The starting design was an 87-residue minibinder against the PurQ subunit of phosphoribosylformylglycinamidine synthase.

Target sequence: MTARIGVVTFPGTLDDVDAARAARQVGAEVVSLWHADADLKGVDAVVVPGGFSYGDYLRAGAIARFAPVMDEVVAAADRGMPVLGICNGFQVLCEAGLLPGALTRNVGLHFICRDVWLRVASTSTAWTSRFEPDADLLVPLKSGEGRYVAPEKVLDELEGEGRVVFRYHDNVNGSLRDIAGICSANGRVVGLMPHPEHAIEALTGPSDDGLGLFYSALDAVLTG

Starting binder sequence: MSPIRARIEEEPNRTIYDLEGEEEDIYQLLRQLRQANQRLSDEDVDGYYEWSLEDLSDPRMRLKLFAFGDVEEAEEVFEEFGVEIEE

Structure prediction before any mutation:
Amino acid sequence: MTARIGVVTFPGTLDDVDAARAARQVGAEVVSLWHADADLKGVDAVVVPGGFSYGDYLRAGAIARFAPVMDEVVAAADRGMPVLGICNGFQVLCEAGLLPGALTRNVGLHFICRDVWLRVASTSTAWTSRFEPDADLLVPLKSGEGRYVAPEKVLDELEGEGRVVFRYHDNVNGSLRDIAGICSANGRVVGLMPHPEHAIEALTGPSDDGLGLFYSALDAVLTG
Amino acid sequence: MSPIRARIEEEPNRTIYDLEGEEEDIYQLLRQLRQANQRLSDEDVDGYYEWSLEDLSDPRMRLKLFAFGDVEEAEEVFEEFGVEIEE
Repeated sequence: MTARIGVVTFPGTLDDVDAARAARQVGAEVVSLWHADADLKGVDAVVVPGGFSYGDYLRAGAIARFAPVMDEVVAAADRGMPVLGICNGFQVLCEAGLLPGALTRNVGLHFICRDVWLRVASTSTAWTSRFEPDADLLVPLKSGEGRYVAPEKVLDELEGEGRVVFRYHDNVNGSLRDIAGICSANGRVVGLMPHPEHAIEALTGPSDDGLGLFYSALDAVLTG
Repeated sequence: MSPIRARIEEEPNRTIYDLEGEEEDIYQLLRQLRQANQRLSDEDVDGYYEWSLEDLSDPRMRLKLFAFGDVEEAEEVFEEFGVEIEE
């Protein structure tokens, strides 16, 4: 059985082809999920990519939240389907209520585009089961509004429930508690600001460390 | 060996370079542009590149490069790699 990973495409999305490349590299069948279609086409997991440059900020994610496809993604996530939101996709998942908190302007008020080191803080999610605890990943960060924020009580809940999934080694954007990515309560929805789909082979990216998220998703699909 | 070919699209706030070439040449060009991003960020220059990669037919690839702000380094890299601009 071949896992079918849906990649959501919005008008002007750039990273959807990169997410598709990553999914194919781990052996999945890729299904394009057009934003205006309320149909997931029987996929087993969904990736919501980012794609706008410094325009990744709140407005783009808020508009994308209302796309017809996102109603189906929310419903599928509620039924336990693995969902990954990358960059703008993370923002969309927060706007949709699948993940808590928000992304806001970087603390330095400028766009950041560099490779960053992440630490895997939880391997108990559908998207991180293939990593060793405390694994270090080198992946690109490219955003102007990548600062994760949430009320203190929400941050305490995330910590106490083991829902911080990735942390920055060197916190370049001011994200609270160094949070680079989080998960839902059942661990099947993950959002992160850096781009694992651009870290799938050393010749085109800083590493291949991003493949582990996609391999993890295959495992989650096969066991579910 | 066929050179990397580029189409250029100007938009108000960015330049789009739609490059097509062989895998190895695209990889090396992208590596240089990624290094340029690092330098621009280190120097706090108001400019950067974004990119996406698409496999075409082996060994052909498409690199869409999005240049924001003052990033004249792309043209220097293009010249080094013999990129041919198409109109």

The binder's first helix lay along the target's Leu203–Gly205 loop and reached Cys113–Asp115. Its third strand spanned Phe111, Lys142, His198 and a target helical segment bearing Asp18 and Arg21, while its fourth strand met Leu14 and Tyr54. All structures and binding outcomes here came from computation rather than experiment. A script chose the changes, applying each set to the incumbent, the best design so far.

## Variant 1: L30E and N37V

With L30E and N37V applied to the first helix, binding was presumably maintained. Leu30 had rested against the target's Thr204, whereas Glu30 only grazed that loop. Val37 preserved the asparagine's contact with the target's Cys113. Neither original side chain appeared essential, and the starting design remained the incumbent.

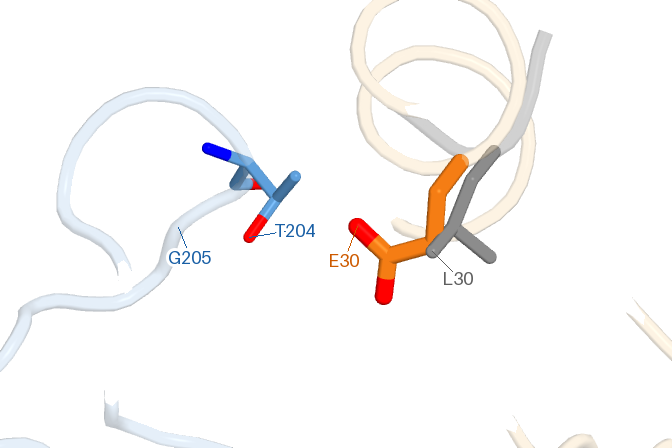
L30E beside the target's Thr204 and Gly205, with the old side chain gray, the new one orange and target residues blue. In every panel, a dashed line is a polar contact in that particular model; a bond that most other predictions lack is treated as absent in the text.

## Variant 2: P59D and F66L

The P59D/F66L variant looked like a better binder than the incumbent in the predictions, and replaced it. Loop position 59 made no lasting target contact as either residue. On the fourth strand, Leu66 met the target's Leu14 as phenylalanine had, and the binder's Lys64 joined it, while Ser52 gained a hydrogen bond to the target's Asp18. A smaller hydrophobic residue may have let the sheet settle closer, although neither change was tested alone.

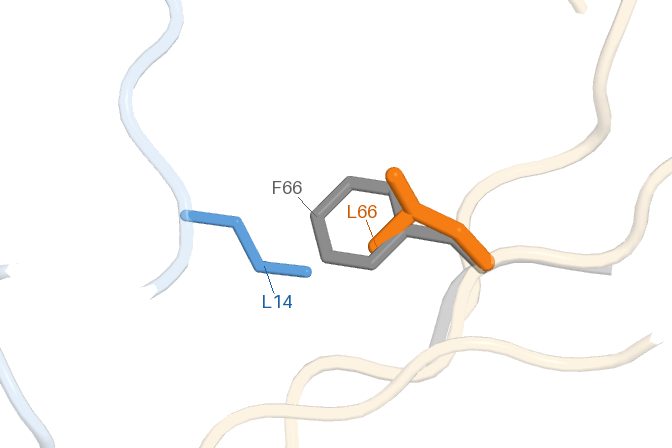
F66L beside the target's Leu14.

## Variant 3: Y27E and Y49N

The model estimated that Y27E with Y49N left binding essentially unchanged, so both were set aside. Glu27 kept the tyrosine's contacts with the target's Leu203 and Thr204 but brought a negative charge near its Glu201. On the third strand, Asn49 exchanged a marginal contact with Cys113 for one with Phe111, and the binder's Glu50 formed a salt bridge with the target's Lys142. These gains may have offset the repulsion.

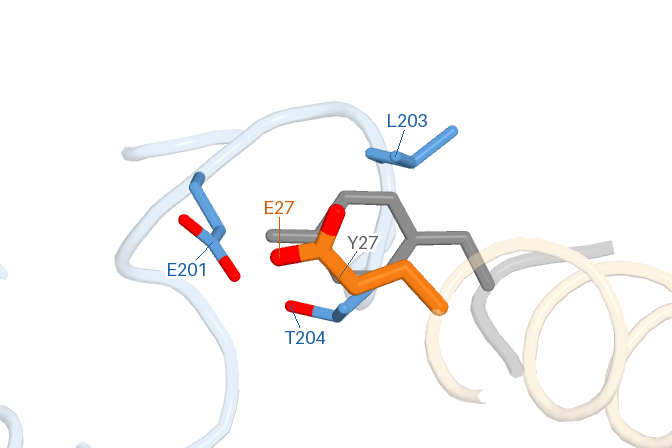
Y27E beside the target's Glu201, Leu203 and Thr204.

## Variant 4: S52R and D55S

With S52R and D55S applied to the third strand, predicted binding was reduced, and the incumbent stood. Ser52 had hydrogen-bonded to the target's Asp18 and Leu14 backbone; Arg52 instead engaged Asp16 and the Thr13 backbone. Ser55 lost the aspartate's salt bridge with the target's Arg21. Either the added bulk or the missing charge could have been responsible.

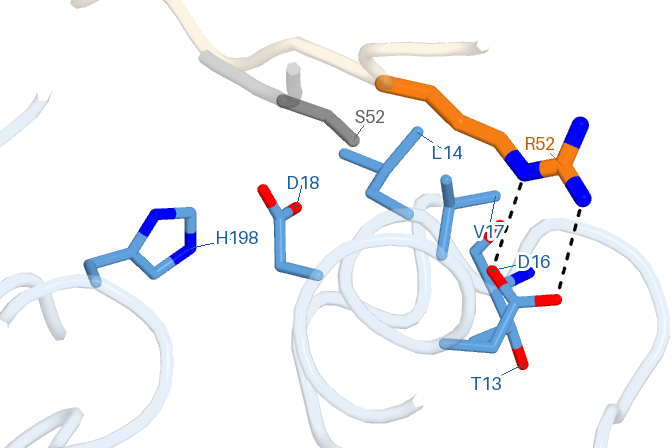
S52R among the target's Thr13, Leu14, Asp16, Val17, Asp18 and His198.

## Variant 5: N37K and E50Q

The N37K/E50Q variant looked like a worse binder in the model and was discarded. Lys37 lost the asparagine's contact with the target's Cys113. Gln50 left Leu14 to meet Phe111 and hydrogen-bond with Lys142. Both changes made the binder more positive near the target's Arg114 and Lys142, a possible penalty that could not be assigned to either alone.

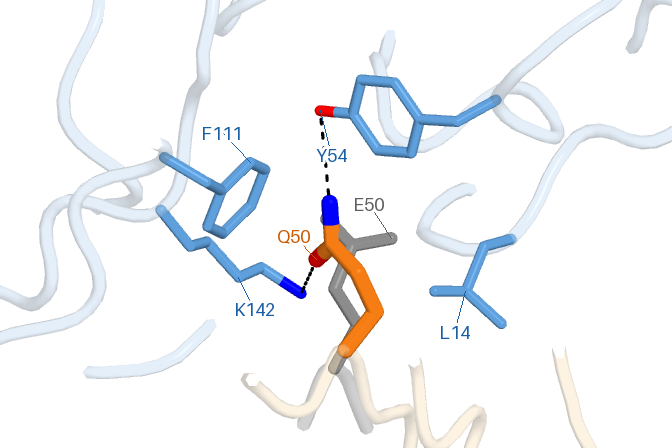
E50Q among the target's Leu14, Tyr54, Phe111 and Lys142.

## Variant 6: Y27K

The model estimated that Y27K boosted binding, and this variant became the incumbent. Lysine's hydrocarbon stem retained the contacts with the target's Leu203 and Thr204, while its amine formed a salt bridge with Glu201. That pairing plausibly outweighed the nearby positive charge of the target's Arg21 and the loss of the bridge between the binder's Arg34 and the target's Asp115.

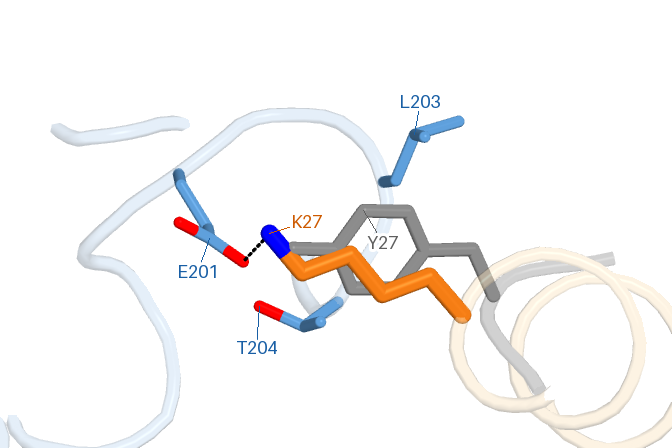
Y27K beside the target's Glu201, Leu203 and Thr204.

## Variant 7: E24Y

With E24Y applied, binding was presumably maintained, and the change was not kept. Neither glutamate nor tyrosine at this first-helix position held a contact with the target, suggesting that it lay outside the working interface.

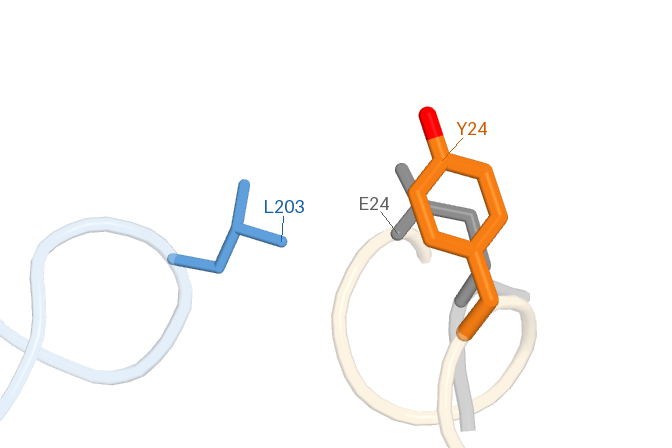
E24Y near the target's Leu203.

## Variant 8: K64Q and L66Y

The K64Q/L66Y variant looked weaker than the incumbent in the predictions and was dropped. Gln64 lost the lysine's contact with the target's Leu14, while Tyr66 met that residue more fully than leucine had. Together with variant 2, this hinted that an aromatic ring suited position 66 poorly, but removing Lys64 could equally have explained the decline.

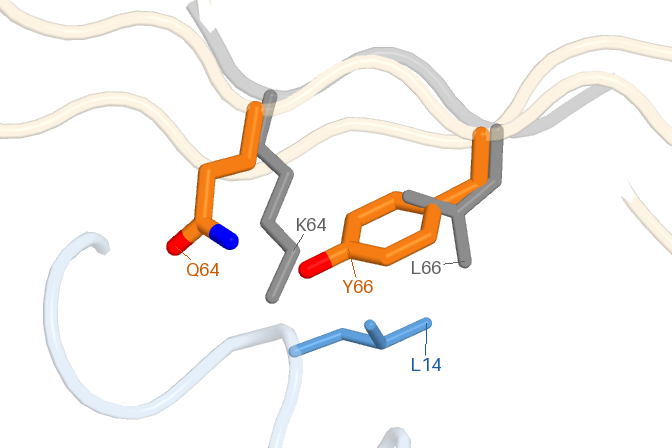
L66Y and K64Q beside the target's Leu14.

## Variant 9: E50F

The model estimated that E50F made little difference to binding, so Glu50 stayed. The ring kept the glutamate's contacts with the target's Leu14, Phe111 and Lys142 and extended to its Asp15, Gly51 and Phe52. Wider coverage brought no predicted benefit, perhaps because it placed a nonpolar group among charged residues.

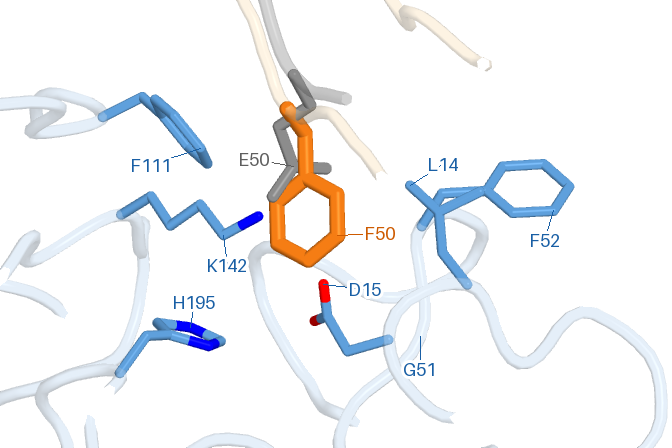
E50F among the target's Leu14, Asp15, Gly51, Phe52, Phe111, Lys142 and His195.

## Variant 10: K27I and F68R

With K27I and F68R applied, predicted binding was reduced, and both were rejected. Ile27 still lay against the target's Leu203 and Thr204 but could not pair with Glu201. On the fourth strand, Arg68 only brushed the target's Tyr54, where Phe68 had by then held no contact. The lost salt bridge fitted the lesson of variant 6, though F68R may have contributed.

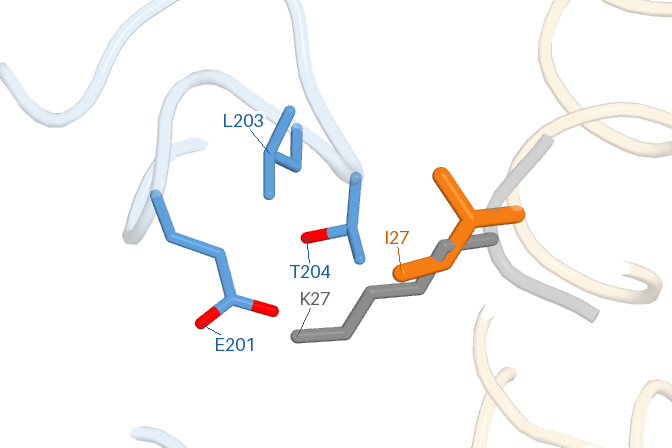
K27I beside the target's Glu201, Leu203 and Thr204.

## Variant 11: L53Y

The L53Y variant looked like a far worse binder in the model and was discarded. Leu53 had sat between the target's Arg21 and Thr204, its backbone hydrogen-bonded to Asp18. Tyr53 added a hydrogen bond to Thr204, but its backbone bonded to Arg21 instead, and the binder's Glu50 and Glu54 lost contact with the target's Leu14 and Val17, respectively. The larger ring probably displaced the third strand.

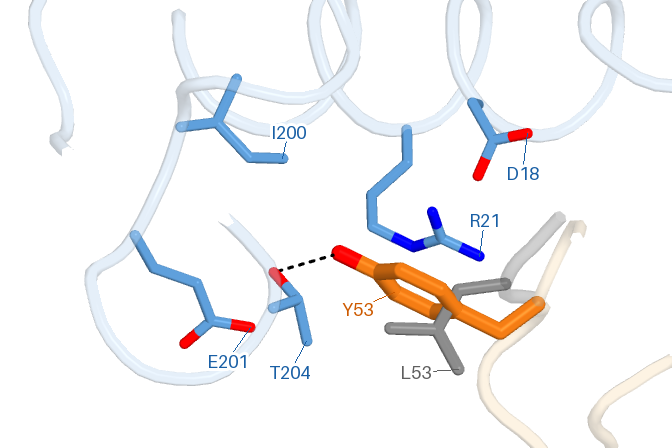
L53Y among the target's Asp18, Arg21, Ile200, Glu201 and Thr204.

## Variant 12: S52V

The model estimated that S52V greatly diminished binding, and serine was retained. Valine touched the target's Leu14 and Val17 but lacked the hydroxyl that had bonded to the Leu14 backbone. The binder's Glu50 also lost contact with Leu14. Considered alongside S52R, this suggested a tight site suited to a small polar residue.

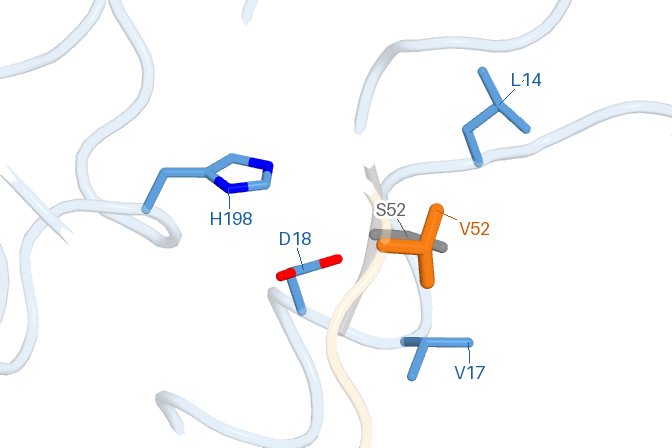
S52V among the target's Leu14, Val17, Asp18 and His198.

## Variant 13: R34K and D55E

With R34K and D55E applied, predicted binding fell sharply, and the incumbent stood. Lys34 preserved the arginine's hydrogen bonds to the target's Leu203 and Gly205 backbone and added one to Ala202. The longer Glu55 still touched the target's Arg21 but moved its salt bridge to Arg24. These contacts did not readily explain so large a decline.

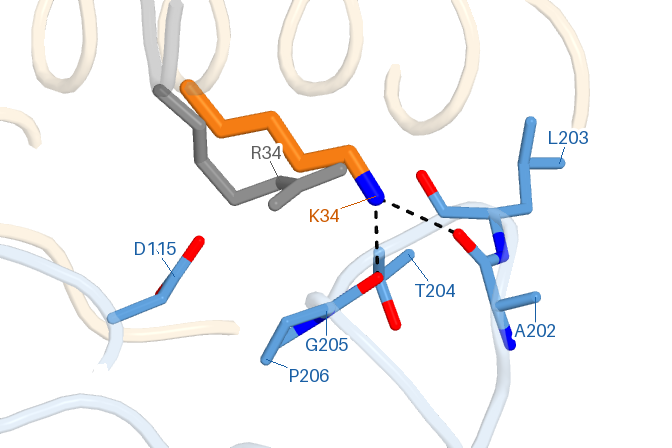
R34K among the target's Asp115 and Ala202–Pro206.

## Variant 14: Y48H and W51H

The Y48H/W51H variant looked like a better binder in the predictions and became the incumbent. On the third strand, His48 kept the tyrosine's contact with the target's Phe111 and added Cys113. Trp51 had only skimmed its surroundings, whereas His51 nestled against the target's His198 and hydrogen-bonded to it. The binder's Arg34 regained its bridge to Asp115, although Ser52 lost its bond to the Leu14 backbone. The smaller rings may have fitted better, but their contributions were not separated.

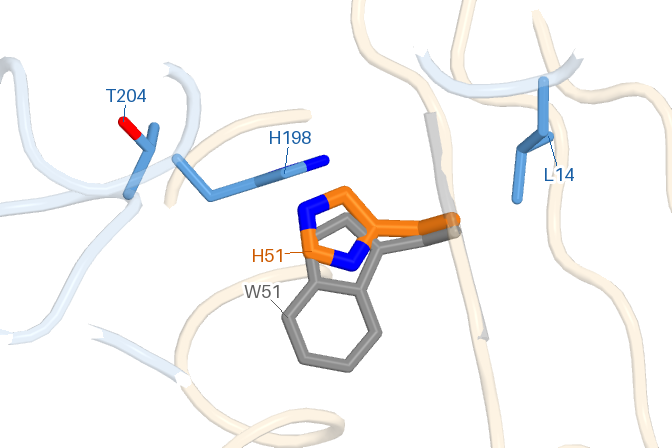
W51H beside the target's Leu14, His198 and Thr204.

## Variant 15: R34K

The model estimated that R34K alone diminished binding, so arginine stayed. Lys34 lay against the target's Thr204 and Gly205 but lost the Asp115 salt bridge and the Pro206 contact. Since variant 13 had also declined, from an incumbent lacking that bridge, arginine's reach and broad, flat head probably mattered beyond its charge.

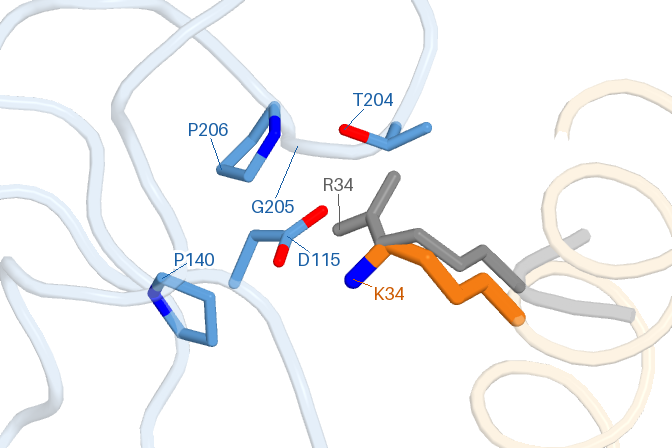
R34K among the target's Asp115, Pro140 and Thr204–Pro206.

## The final design

Variant 14 was the best overall, carrying Y27K, Y48H, W51H, P59D and F66L. It was predicted to bind far better than the starting design, with a confidently modelled interface.

Final binder sequence: MSPIRARIEEEPNRTIYDLEGEEEDIKQLLRQLRQANQRLSDEDVDGHYEHSLEDLSDDRMRLKLLAFGDVEEAEEVFEEFGVEIEE

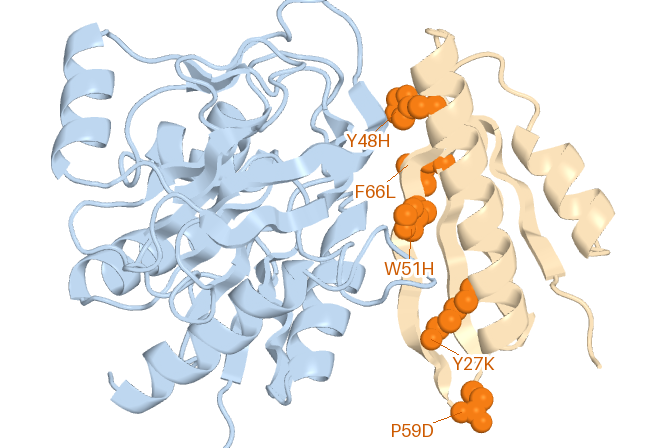
The final complex, with the target pale blue, the binder pale orange and side chains that differ from the start as orange spheres.

## What the target wanted

On the binder's first helix, the predictions favored long, basic side chains: Lys27 facing the target's Glu201, and Arg34 spanning Asp115 and the Gly205–Pro206 loop. On the third strand, they favored a small polar Ser52 beside the target's Leu14, and an aliphatic Leu53 against Thr204 with its backbone bonded to Asp18. Support from paired changes was less direct for histidines at 48 and 51, facing the target's Phe111 and His198, a short acidic Asp55 opposite Arg21, and Leu66 against Leu14.

The clearest changes to avoid were valine at binder position 52, tyrosine at 53 and lysine at 34, while positions 24 and 50 tolerated aromatic rings without predicted gain. Overall, the model favored well-placed charges and compact side chains along the third strand over simply adding contacts.